# Side-chain swaps in a minibinder against a DUF1353 protein

A lone tryptophan marks the binding site on the target, a DUF1353 domain-containing protein from Cytophagales. The rest of the site is rich in leucines and acidic residues.

Target sequence: MDQQERIVYLSAWQADLGSALFISLTDSFYCLPVVIDSRLEKPDQMAVLQDVLVELADHKLLLIPANFVTDCHSTPPWSQSTLPAYDNLTNLAAVAHDRLYMEWEEFANLYEDLKALGEIAARAYADGVYYELMERFKPGSFRNKLYYAAVRLFGWRNWRKFRKQPETG

Starting binder, 69 residues: MSEMLAASILYMQKMLAIGETMQLNRPDADPADIAQTREYIRQVNDPNFDKSKVQEILDFIAYLKEKLA

Here is the predicted structure of the unmutated complex.
């Protein structure tokens, strides 16, 4: 039997607070520091504690900034026995997907091929990032296909919600 | 400058610096690749960095990572 090693979160948390965490295309695991804060509006929300820069399959870089609020996969309560809202291996994919839905324009402005996309293709790109990140860290899981199918079929409501928000500078 | 652009510039600066060092430590490094690395280092450190170059530089970094692996 293997000797059990304790993961030391406190050291990693303290050491990295002043800089962005980088998650590469070839990483097989990640650490996503989050805080549970009683002042968050909804009971199942958390905030990203530190900037996280994610390398995507086409080598584009996605920034998830510190203080970004998320409830991860955001699955309906009636579905959560099959599709949990939180999964250690796929939480990053869910957070990245939320980030792309909420701030698509900021991300797409850096890349000529993304600026050229219409809304349907843009949402498809964001959903593709979701699926690729789930497969990166939980390869071959059938749940990844179910999460992906759910956002392909029903994600348009959340997508449209964030396109209507007031302009930011 | 947007936060996402700033984070991307910092990444490129760090990765190009690492890539230059790795190439200089290899006798088989392509001199053209070293020259291109140094030119991109100059560009990403320029306060007037042309953000239309972001994808091109990221693609080059990916190329270096694979070649120098």
């Amino acid at each position: 039997m293997d000797q059990q090693e304790r993961i030391v979160y406190l050291s990693a948390w303290q050491a990295d607070l002043g800089s962005a965490l980088f998650i590469s295309l070839t990483d097989s695991f990640y650490c996503l520091p989050v805080v549970i804060d009683s002042r968050l509006e909804k009971p199942d929300q958390m905030a990203v504690l530190q900037d996280v820069l994610v390398e995507l399959a086409d080598h584009k870089l996605l920034l998830i900034p510190a203080n970004f609020v998320t409830d991860c996969h955001s699955t309906p309560p009636w579905s959560q026995s099959t599709l949990p809202a939180y999964d250690n291996l796929t939480n990053l994919a869910a957070v990245a997907h939320d980030r792309l839905y909420m701030e698509w324009e900021e991300f797409a402005n850096l890349y000529e091929d993304l600026k050229a996309l219409g809304e349907i293709a843009a949402r498809a790109y964001a959903d593709g990032v979701y699926y690729e990140l789930m497969e990166r860290f939980k390869p071959g899981s059938f749940r990844n296909k179910l999460y992906y199918a759910a956002v392909r079929l029903f994600g348009w409501r959340n997508w449209r919600k964030f396109r209507k928000q007031p302009e930011t500078g | 400058m947007s936060e996402m652009l700033a984070a991307s510039i910092l990444y490129m600066q760090k990765m190009l610096a690492i890539g230059e060092t790795m190439q200089l430590n290899r006798p088989d490094a392509d001199p053209a690749d070293i020259a291109q690395t140094r030119e991109y280092i100059r560009q990403v450190n320029d306060p007037n960095f042309d953000k239309s170059k972001v994808q091109e530089i990221l693609d080059f970094i990916a190329y270096l990572k694979e070649k120098l692996a």

Nothing here is measured in a laboratory: every structure and every effect is computed. The binder meets the target with helices 1 and 3. Each variant is built on and compared with the reference, the best design so far.

Variant 1. Binder methionine 4 changes to valine, lysine 51 to tryptophan and valine 54 to tryptophan. Met4 rests on target Leu63, Phe107 and Leu110, Lys51 grazes Asn109 and Leu110, and Val54 meets Tyr111. With these swaps, the binder's predicted hold loosens sharply. No reliable pose emerges, possibly because the tryptophans crowd the interface. The reference stands.

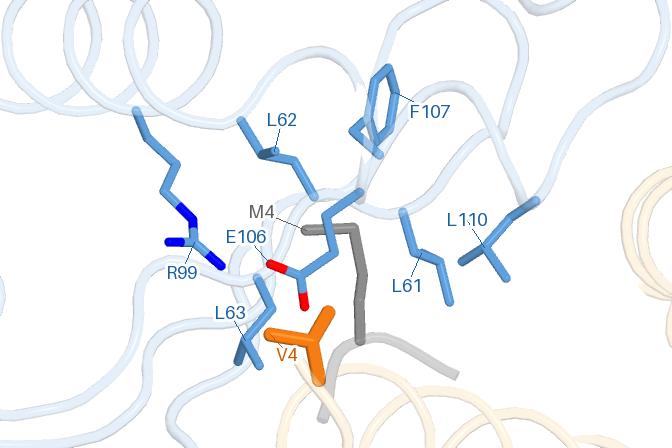
Methionine 4 (gray) to valine (orange), laid on the reference pose, with target residues including Leu63, Phe107 and Leu110 in blue. Dashes in these pictures mark polar contacts in a single prediction; the text follows the consensus of the predictions, so the two can differ.

Variant 2. Binder glutamate 3 changes to arginine, methionine 4 to alanine and lysine 51 to serine. Glu3 skims target Leu63, Pro65 and Glu106, while Met4 and Lys51 sit as before. In short, binding is likely unchanged. Arg3 forms a salt bridge with target Asp51, but Ala4 keeps only Leu63, so gain and loss may cancel. None is kept.

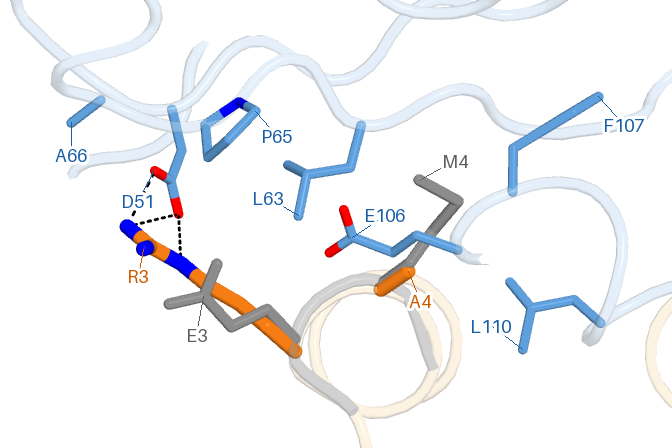
Methionine 4 to alanine and glutamate 3 to arginine, with target Asp51, Leu63 and Phe107.

Variant 3. Binder alanine 7 changes to methionine and serine 8 to threonine. Ala7 touches target Leu63, and Ser8 brushes Leu61 and Leu110. In silico, the pair should raise affinity. Met7 reaches target Leu17, Leu53 and Leu63, and Thr8 settles against Leu61, probably burying more of this nonpolar patch. Both swaps enter the reference.

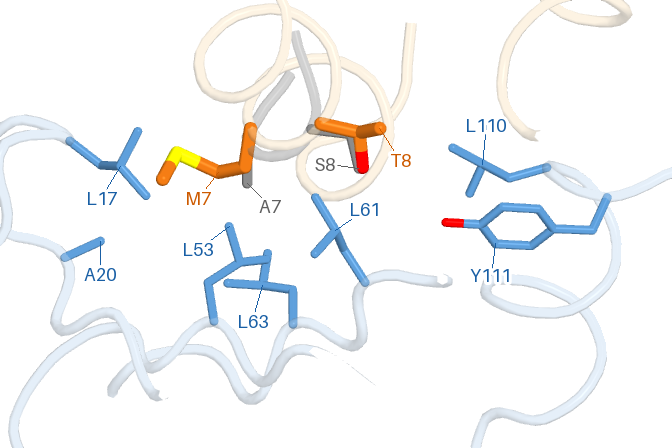
Alanine 7 to methionine and serine 8 to threonine, with target Leu17, Leu53, Leu61 and Leu63.

Variant 4. Binder threonine 8, on target Leu61, changes to lysine, and alanine 62, on target His59, to serine. In this model, the binder appears far worse at binding. It cannot be placed with confidence, and a charge forced against leucine is a plausible cause. Both swaps are dropped.

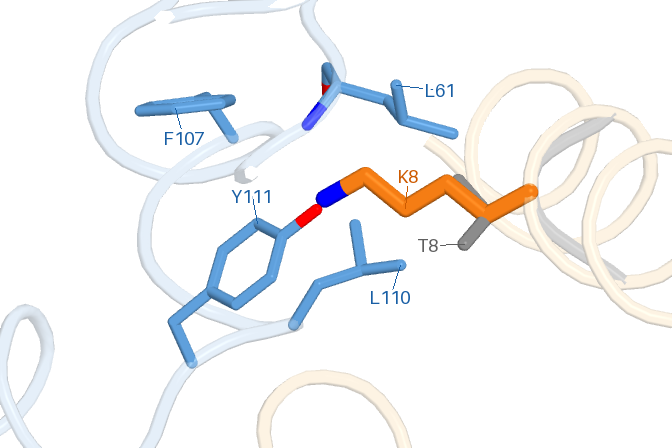
Threonine 8 to lysine on the reference pose, with target Leu61, Leu110 and Tyr111.

Variant 5. Binder leucine 10, against target Leu17, changes to isoleucine, and serine 52, against target Glu112, to tyrosine. Once both are introduced, predicted binding becomes weaker. Tyr52 keeps its partner, but Ile10 scarcely reaches Leu17 and binder Met4 loses target Glu106. Looser packing along helix 1 may be responsible. The reference stands.

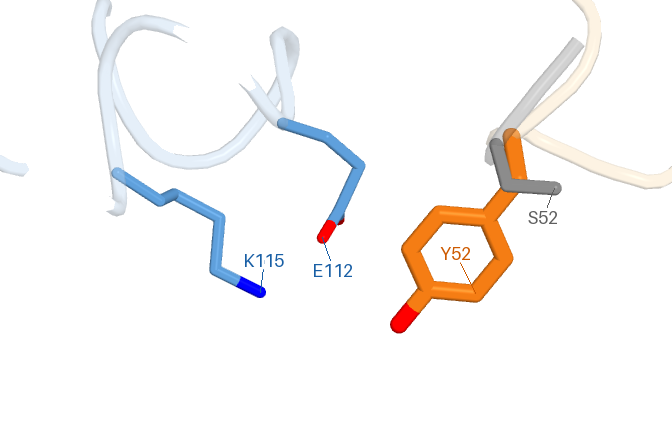
Serine 52 to tyrosine, with target Glu112 and Lys115.

Variant 6. Binder tyrosine 11 and leucine 58 both change to glutamine. Tyr11 lies on target Phe22, Leu53 and Leu61, and Leu58 on His59, Leu61 and Tyr111. With these in place, the modelled binder plausibly binds far worse. No dependable pose results, perhaps because two polar amides cover the hydrophobic surface poorly. Neither is kept.

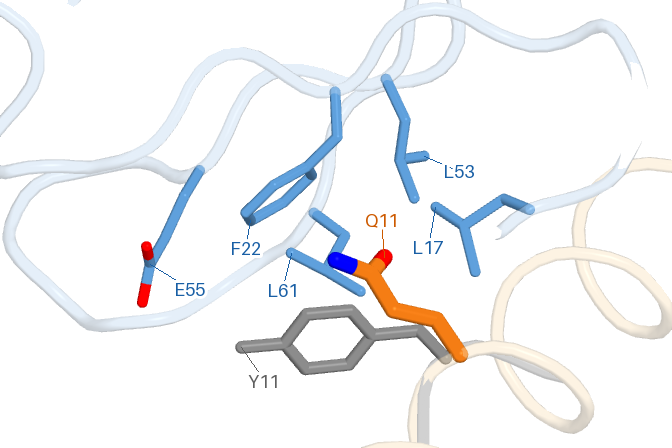
Tyrosine 11 to glutamine on the reference pose, with target Phe22, Leu53 and Leu61.

Variant 7. Binder leucine 5, on target Leu110, changes to valine, and threonine 8, on target Leu61, to isoleucine. With this pair, the computed hold loosens. Both contacts persist and Ile8 adds Leu110, but binder Leu58 loses target His59 and Tyr111, and Met4 loses Glu106. The bulkier Ile8 may displace its neighbours. The pair is discarded.

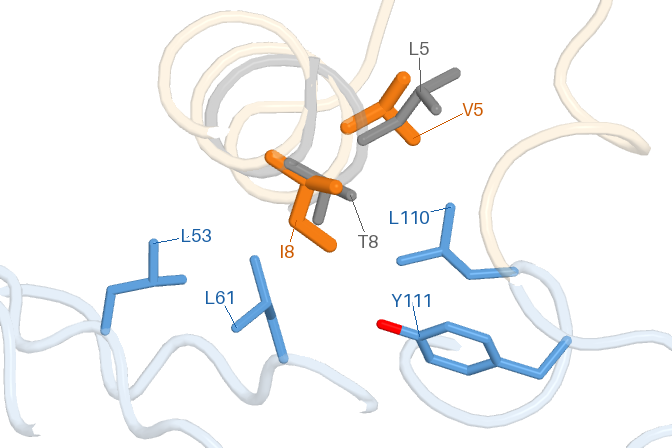
Threonine 8 to isoleucine and leucine 5 to valine, with target Leu61 and Leu110.

Variant 8. Binder methionine 7 changes to valine, and serine 52 and glutamine 55 both to histidine. Met7 spans the target's leucine patch and Ser52 meets Glu112. Gln55 touches target Tyr111 and hydrogen-bonds to Lys60 and the Asp58 backbone. The prediction, in short, is much worse binding. No trustworthy pose remains, plausibly because methionine's reach and glutamine's hydrogen bonds are removed together. The reference stands.

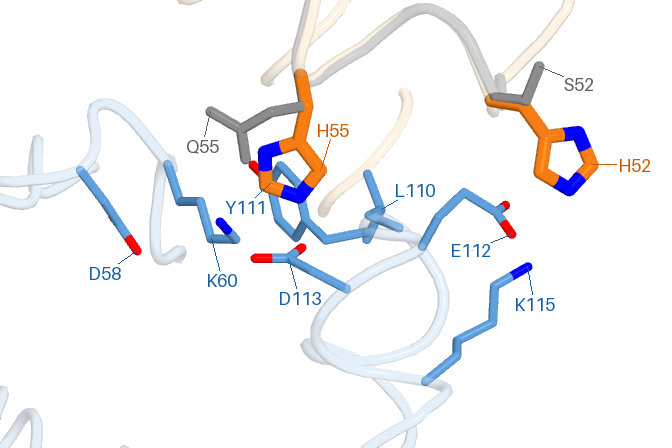
Glutamine 55 and serine 52 to histidine on the reference pose, with target Asp58, Lys60 and Glu112.

Variant 9. Binder glutamate 3 changes to tryptophan and lysine 51 to threonine. Glu3 rests on target Leu63 near the like-charged Asp51, and Lys51 grazes Asn109 and Leu110. In silico, these swaps should lower affinity greatly. Trp3 hydrogen-bonds to Asp51 and keeps Leu63, while Thr51 brushes Leu110, so the contacts do not explain the loss. Neither is kept.

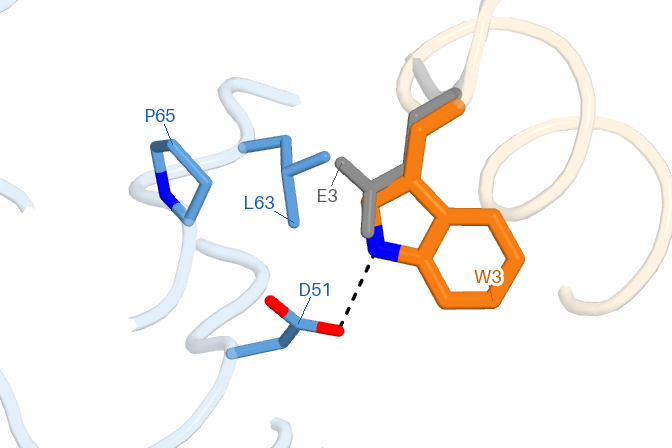
Glutamate 3 to tryptophan, with target Asp51, Leu63 and Pro65.

Variant 10. Binder methionine 4 changes to leucine and leucine 58 to asparagine. Met4 contacts target Leu63, Glu106, Phe107 and Leu110, and Leu58 contacts His59, Leu61 and Tyr111. In this model, binding appears no better or worse. Leu4 retains Phe107 and Leu110, while Asn58 keeps only His59 and hydrogen-bonds to its backbone. That bond, with new packing of binder Thr8, Lys51 and Val54 against target Leu110, may offset the losses. The reference stands.

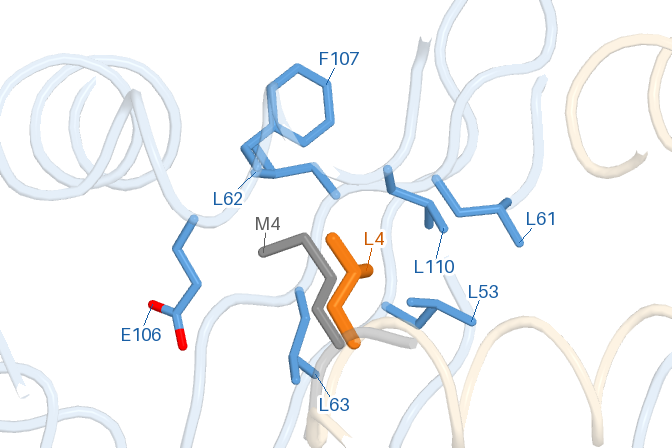
Methionine 4 to leucine, with target Leu63, Phe107 and Leu110.

Variant 11. Binder lysine 14, along target Asp16 and Leu17, changes to arginine, and valine 54, on target Tyr111, to tryptophan. Once these are introduced, expected binding becomes far weaker. The pose is uncertain, as in variant 1, which shares Trp54. This suggests limited room at position 54, although neither variant isolates the swap. Both changes are dropped.

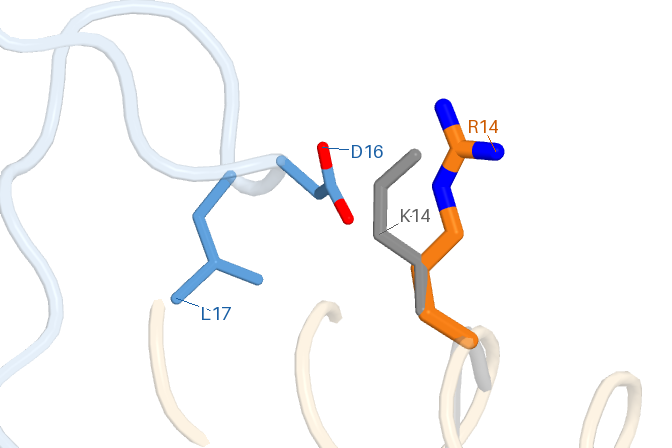
Lysine 14 to arginine on the reference pose, with target Asp16 and Leu17.

Variant 12. Binder leucine 58 changes to valine and lysine 65 to leucine. Leu58 sits against target His59, Leu61 and Tyr111, and Lys65 forms a salt bridge with Glu55. With both in place, the modelled binder plausibly binds much worse. Val58 only skims His59 and Leu61, Leu65 has no lasting partner, and binder Gln55 loses its bond to the target Asp58 backbone. Helix 3 seems less well anchored, and neither swap is kept.

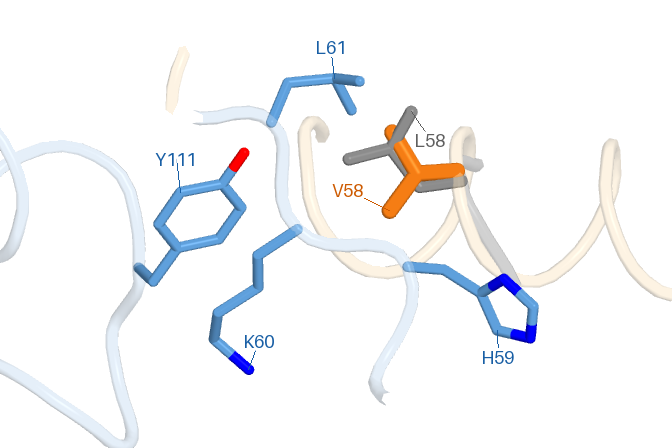
Leucine 58 to valine, with target His59, Leu61 and Tyr111.

Variant 13. Binder glutamate 3 changes to lysine and aspartate 59 to asparagine. Glu3 lies on target Leu63 near Asp51, and Asp59 grazes target Asp58 and His59. With these swaps, the predicted hold tightens. Lys3 keeps Leu63 and forms a salt bridge with Asp51, Asn59 remains peripheral, and binder Met15 gains target Ala15. Both swaps remove negative charge near a target aspartate, which probably helps. This becomes the reference.

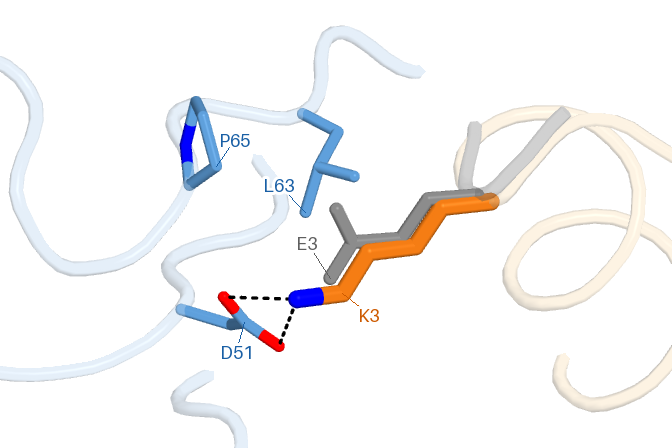
Glutamate 3 to lysine, with target Asp51, Leu63 and Pro65.

Variant 14. Binder methionine 4 changes to alanine, leucine 10 to glutamate and valine 54 to isoleucine. Met4 touches target Leu63, Phe107 and Leu110, Leu10 touches Leu17, and Val54 touches Tyr111. In short, better binding is predicted. Ala4 keeps only Leu63, Glu10 and Ile54 retain their partners, and binder Gln55 leaves Tyr111. Binder Lys14 and Lys51 gain hydrogen bonds to the target backbone at Asp16 and Asn109, respectively. The binder may seat differently, though no single swap can be credited. All three enter the reference.

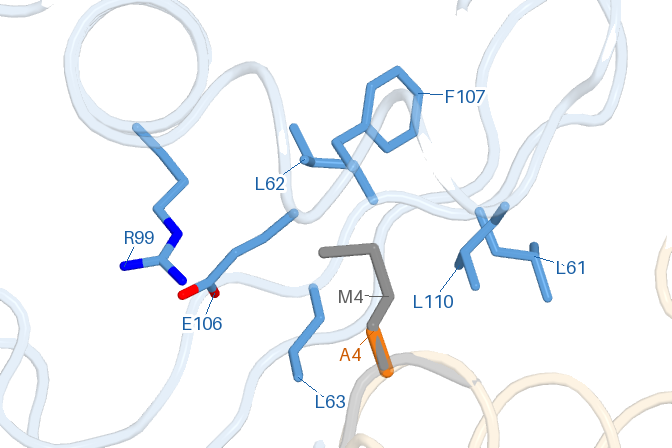
Methionine 4 to alanine, with target Leu63, Phe107 and Leu110.

Variant 15. Binder threonine 8, on target Leu61, changes to aspartate, and lysine 65, now against target Trp13, to methionine. In silico, affinity should fall steeply. No reliable pose is found. As in variant 4, burying a charge at position 8 is a likely cause, although a second swap is again present. The reference stands.

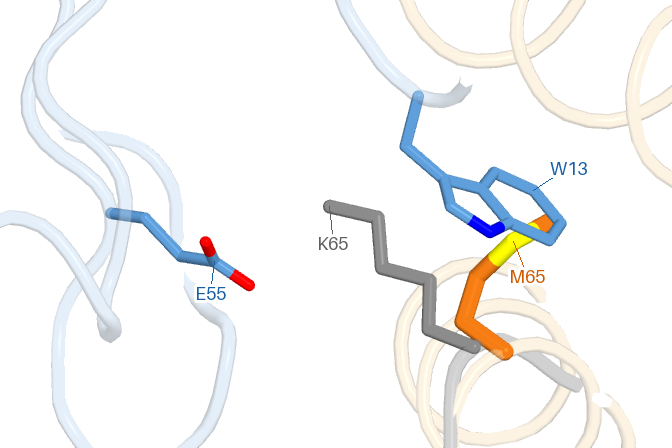
Lysine 65 to methionine on the reference pose, with target Trp13 and Glu55.

Variant 16. Binder glutamate 10 changes to aspartate, methionine 15 to glutamate and leucine 58 to lysine. Glu10 meets target Leu17, Met15 covers Trp13 and Ala15, and Leu58 meets His59, Leu61 and Tyr111. In this model, binding appears far worse. Lys58 trades Tyr111 for a salt bridge with target Glu55 and a bond to the His59 backbone. However, Asp10 and Glu15 make no steady contact, and binder Lys14 and Ile18 lose target Asp16 and Trp13. Losses along helix 1 probably outweigh the new bonds. None is kept.

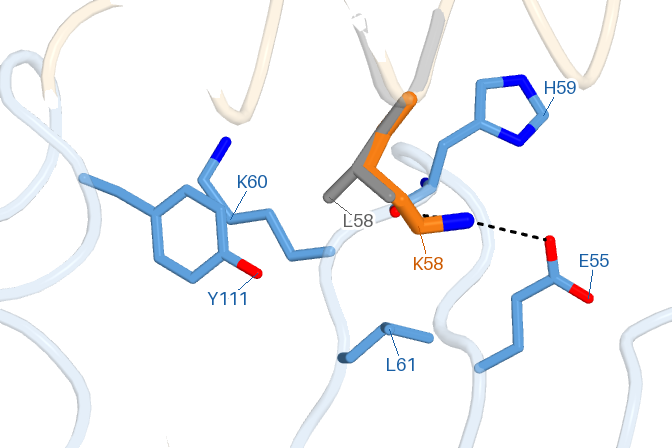
Leucine 58 to lysine, with target Glu55, His59 and Leu61.

Variant 17. Binder leucine 58 changes to valine and asparagine 59 to isoleucine. Leu58 sits as before, and Asn59 brushes target Asp58 and His59. Once both are introduced, computed binding becomes much weaker. Ile59 leans on His59 and binder Tyr11 gains target Leu53, but Val58 misses Tyr111. Binder Ser52 and Ala62 lose their packing, and Gln55 its bond to target Lys60, suggesting that helix 3 shifts. The reference stands.

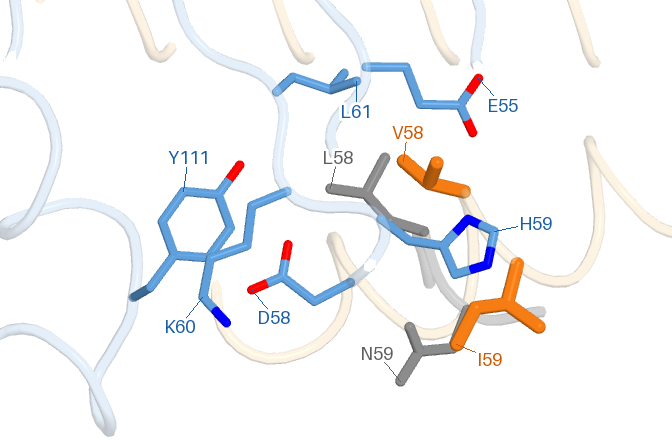
Leucine 58 to valine and asparagine 59 to isoleucine, with target His59, Leu61 and Tyr111.

Variant 18. Binder leucine 58, still on target His59, Leu61 and Tyr111, changes to methionine, and alanine 69, which has no regular partner, to tryptophan. With these in place, the modelled binder plausibly binds worse. Trp69 stays unengaged and Met58 misses Tyr111. Helix 1 also loses its bond to target Asp16 and some packing against Ala15 and Trp13, so methionine's different shape may disturb the wider fit. Neither is kept.

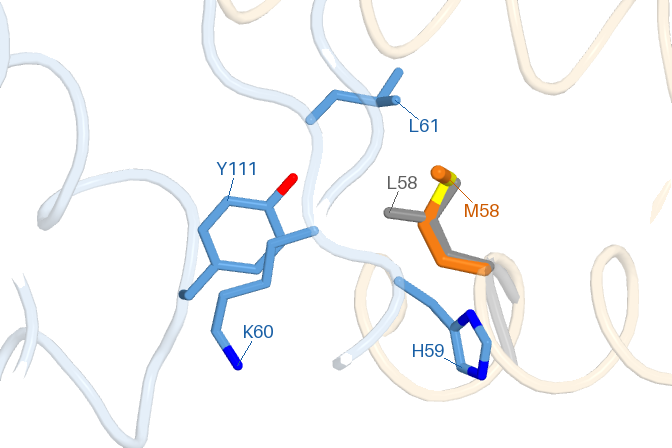
Leucine 58 to methionine, with target His59, Leu61 and Tyr111.

Variant 19. Binder lysine 3 changes to arginine and serine 52 to alanine. Lys3 pairs with target Asp51 and touches Leu63, and Ser52 meets Glu112. With these swaps, the predicted hold is essentially unchanged. All these contacts persist, suggesting that either positive residue serves at position 3 and that the serine hydroxyl adds little. The reference stands.

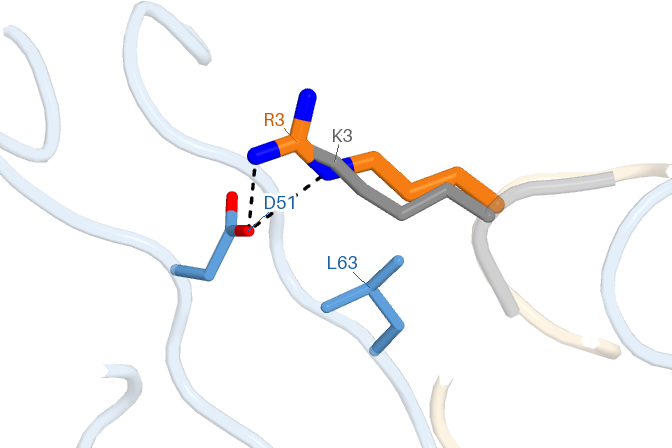
Lysine 3 to arginine, with target Asp51 and Leu63.

The best design overall is variant 14, which has a confidently modelled interface and is predicted to bind far better than the start. It carries seven new residues: Lys3, Ala4, Met7, Thr8, Glu10, Ile54 and Asn59.

Final sequence: MSKALAMTIEYMQKMLAIGETMQLNRPDADPADIAQTREYIRQVNDPNFDKSKIQEILNFIAYLKEKLA

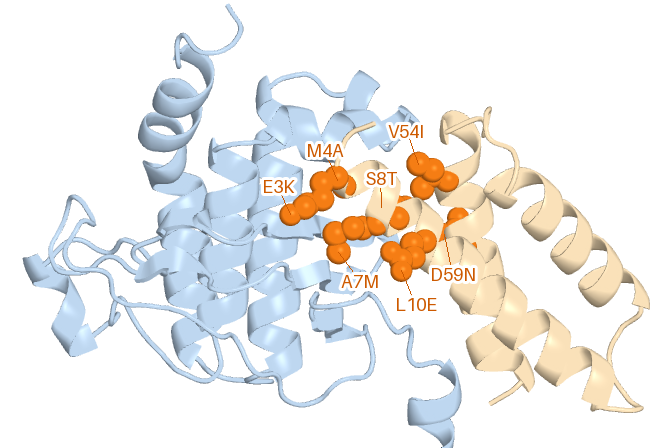
The whole final complex, with the target pale blue, the binder pale orange and side chains that differ from the start as orange spheres.

On helix 1, the predictions favor covering the target's hydrophobic patch with uncharged side chains: Met7 on target Leu63, a compact Thr8 on Leu61, and Tyr11 on Phe22 and Leu61. Position 3 suits a positive charge facing target Asp51, and position 4 can be small. Binder Lys14 bonds to the target Asp16 backbone, while Met15, Ile18 and Met22 join Lys65 and Leu68 from helix 3 around target Trp13.

On helix 3, they favor a medium aliphatic residue at position 54 against target Tyr111, Gln55 bonding to target Asp58 and Lys60, and leucine at 58 spanning target His59, Leu61 and Tyr111. Among replacements at 58, only asparagine, with its backbone hydrogen bond, occurs in a variant that holds level. The predictions argue against charge at position 8, tryptophan at 54, valine at 58 and loss of the nonpolar cover on target Trp13. Because every variant combines swaps, each of these preferences remains an inference.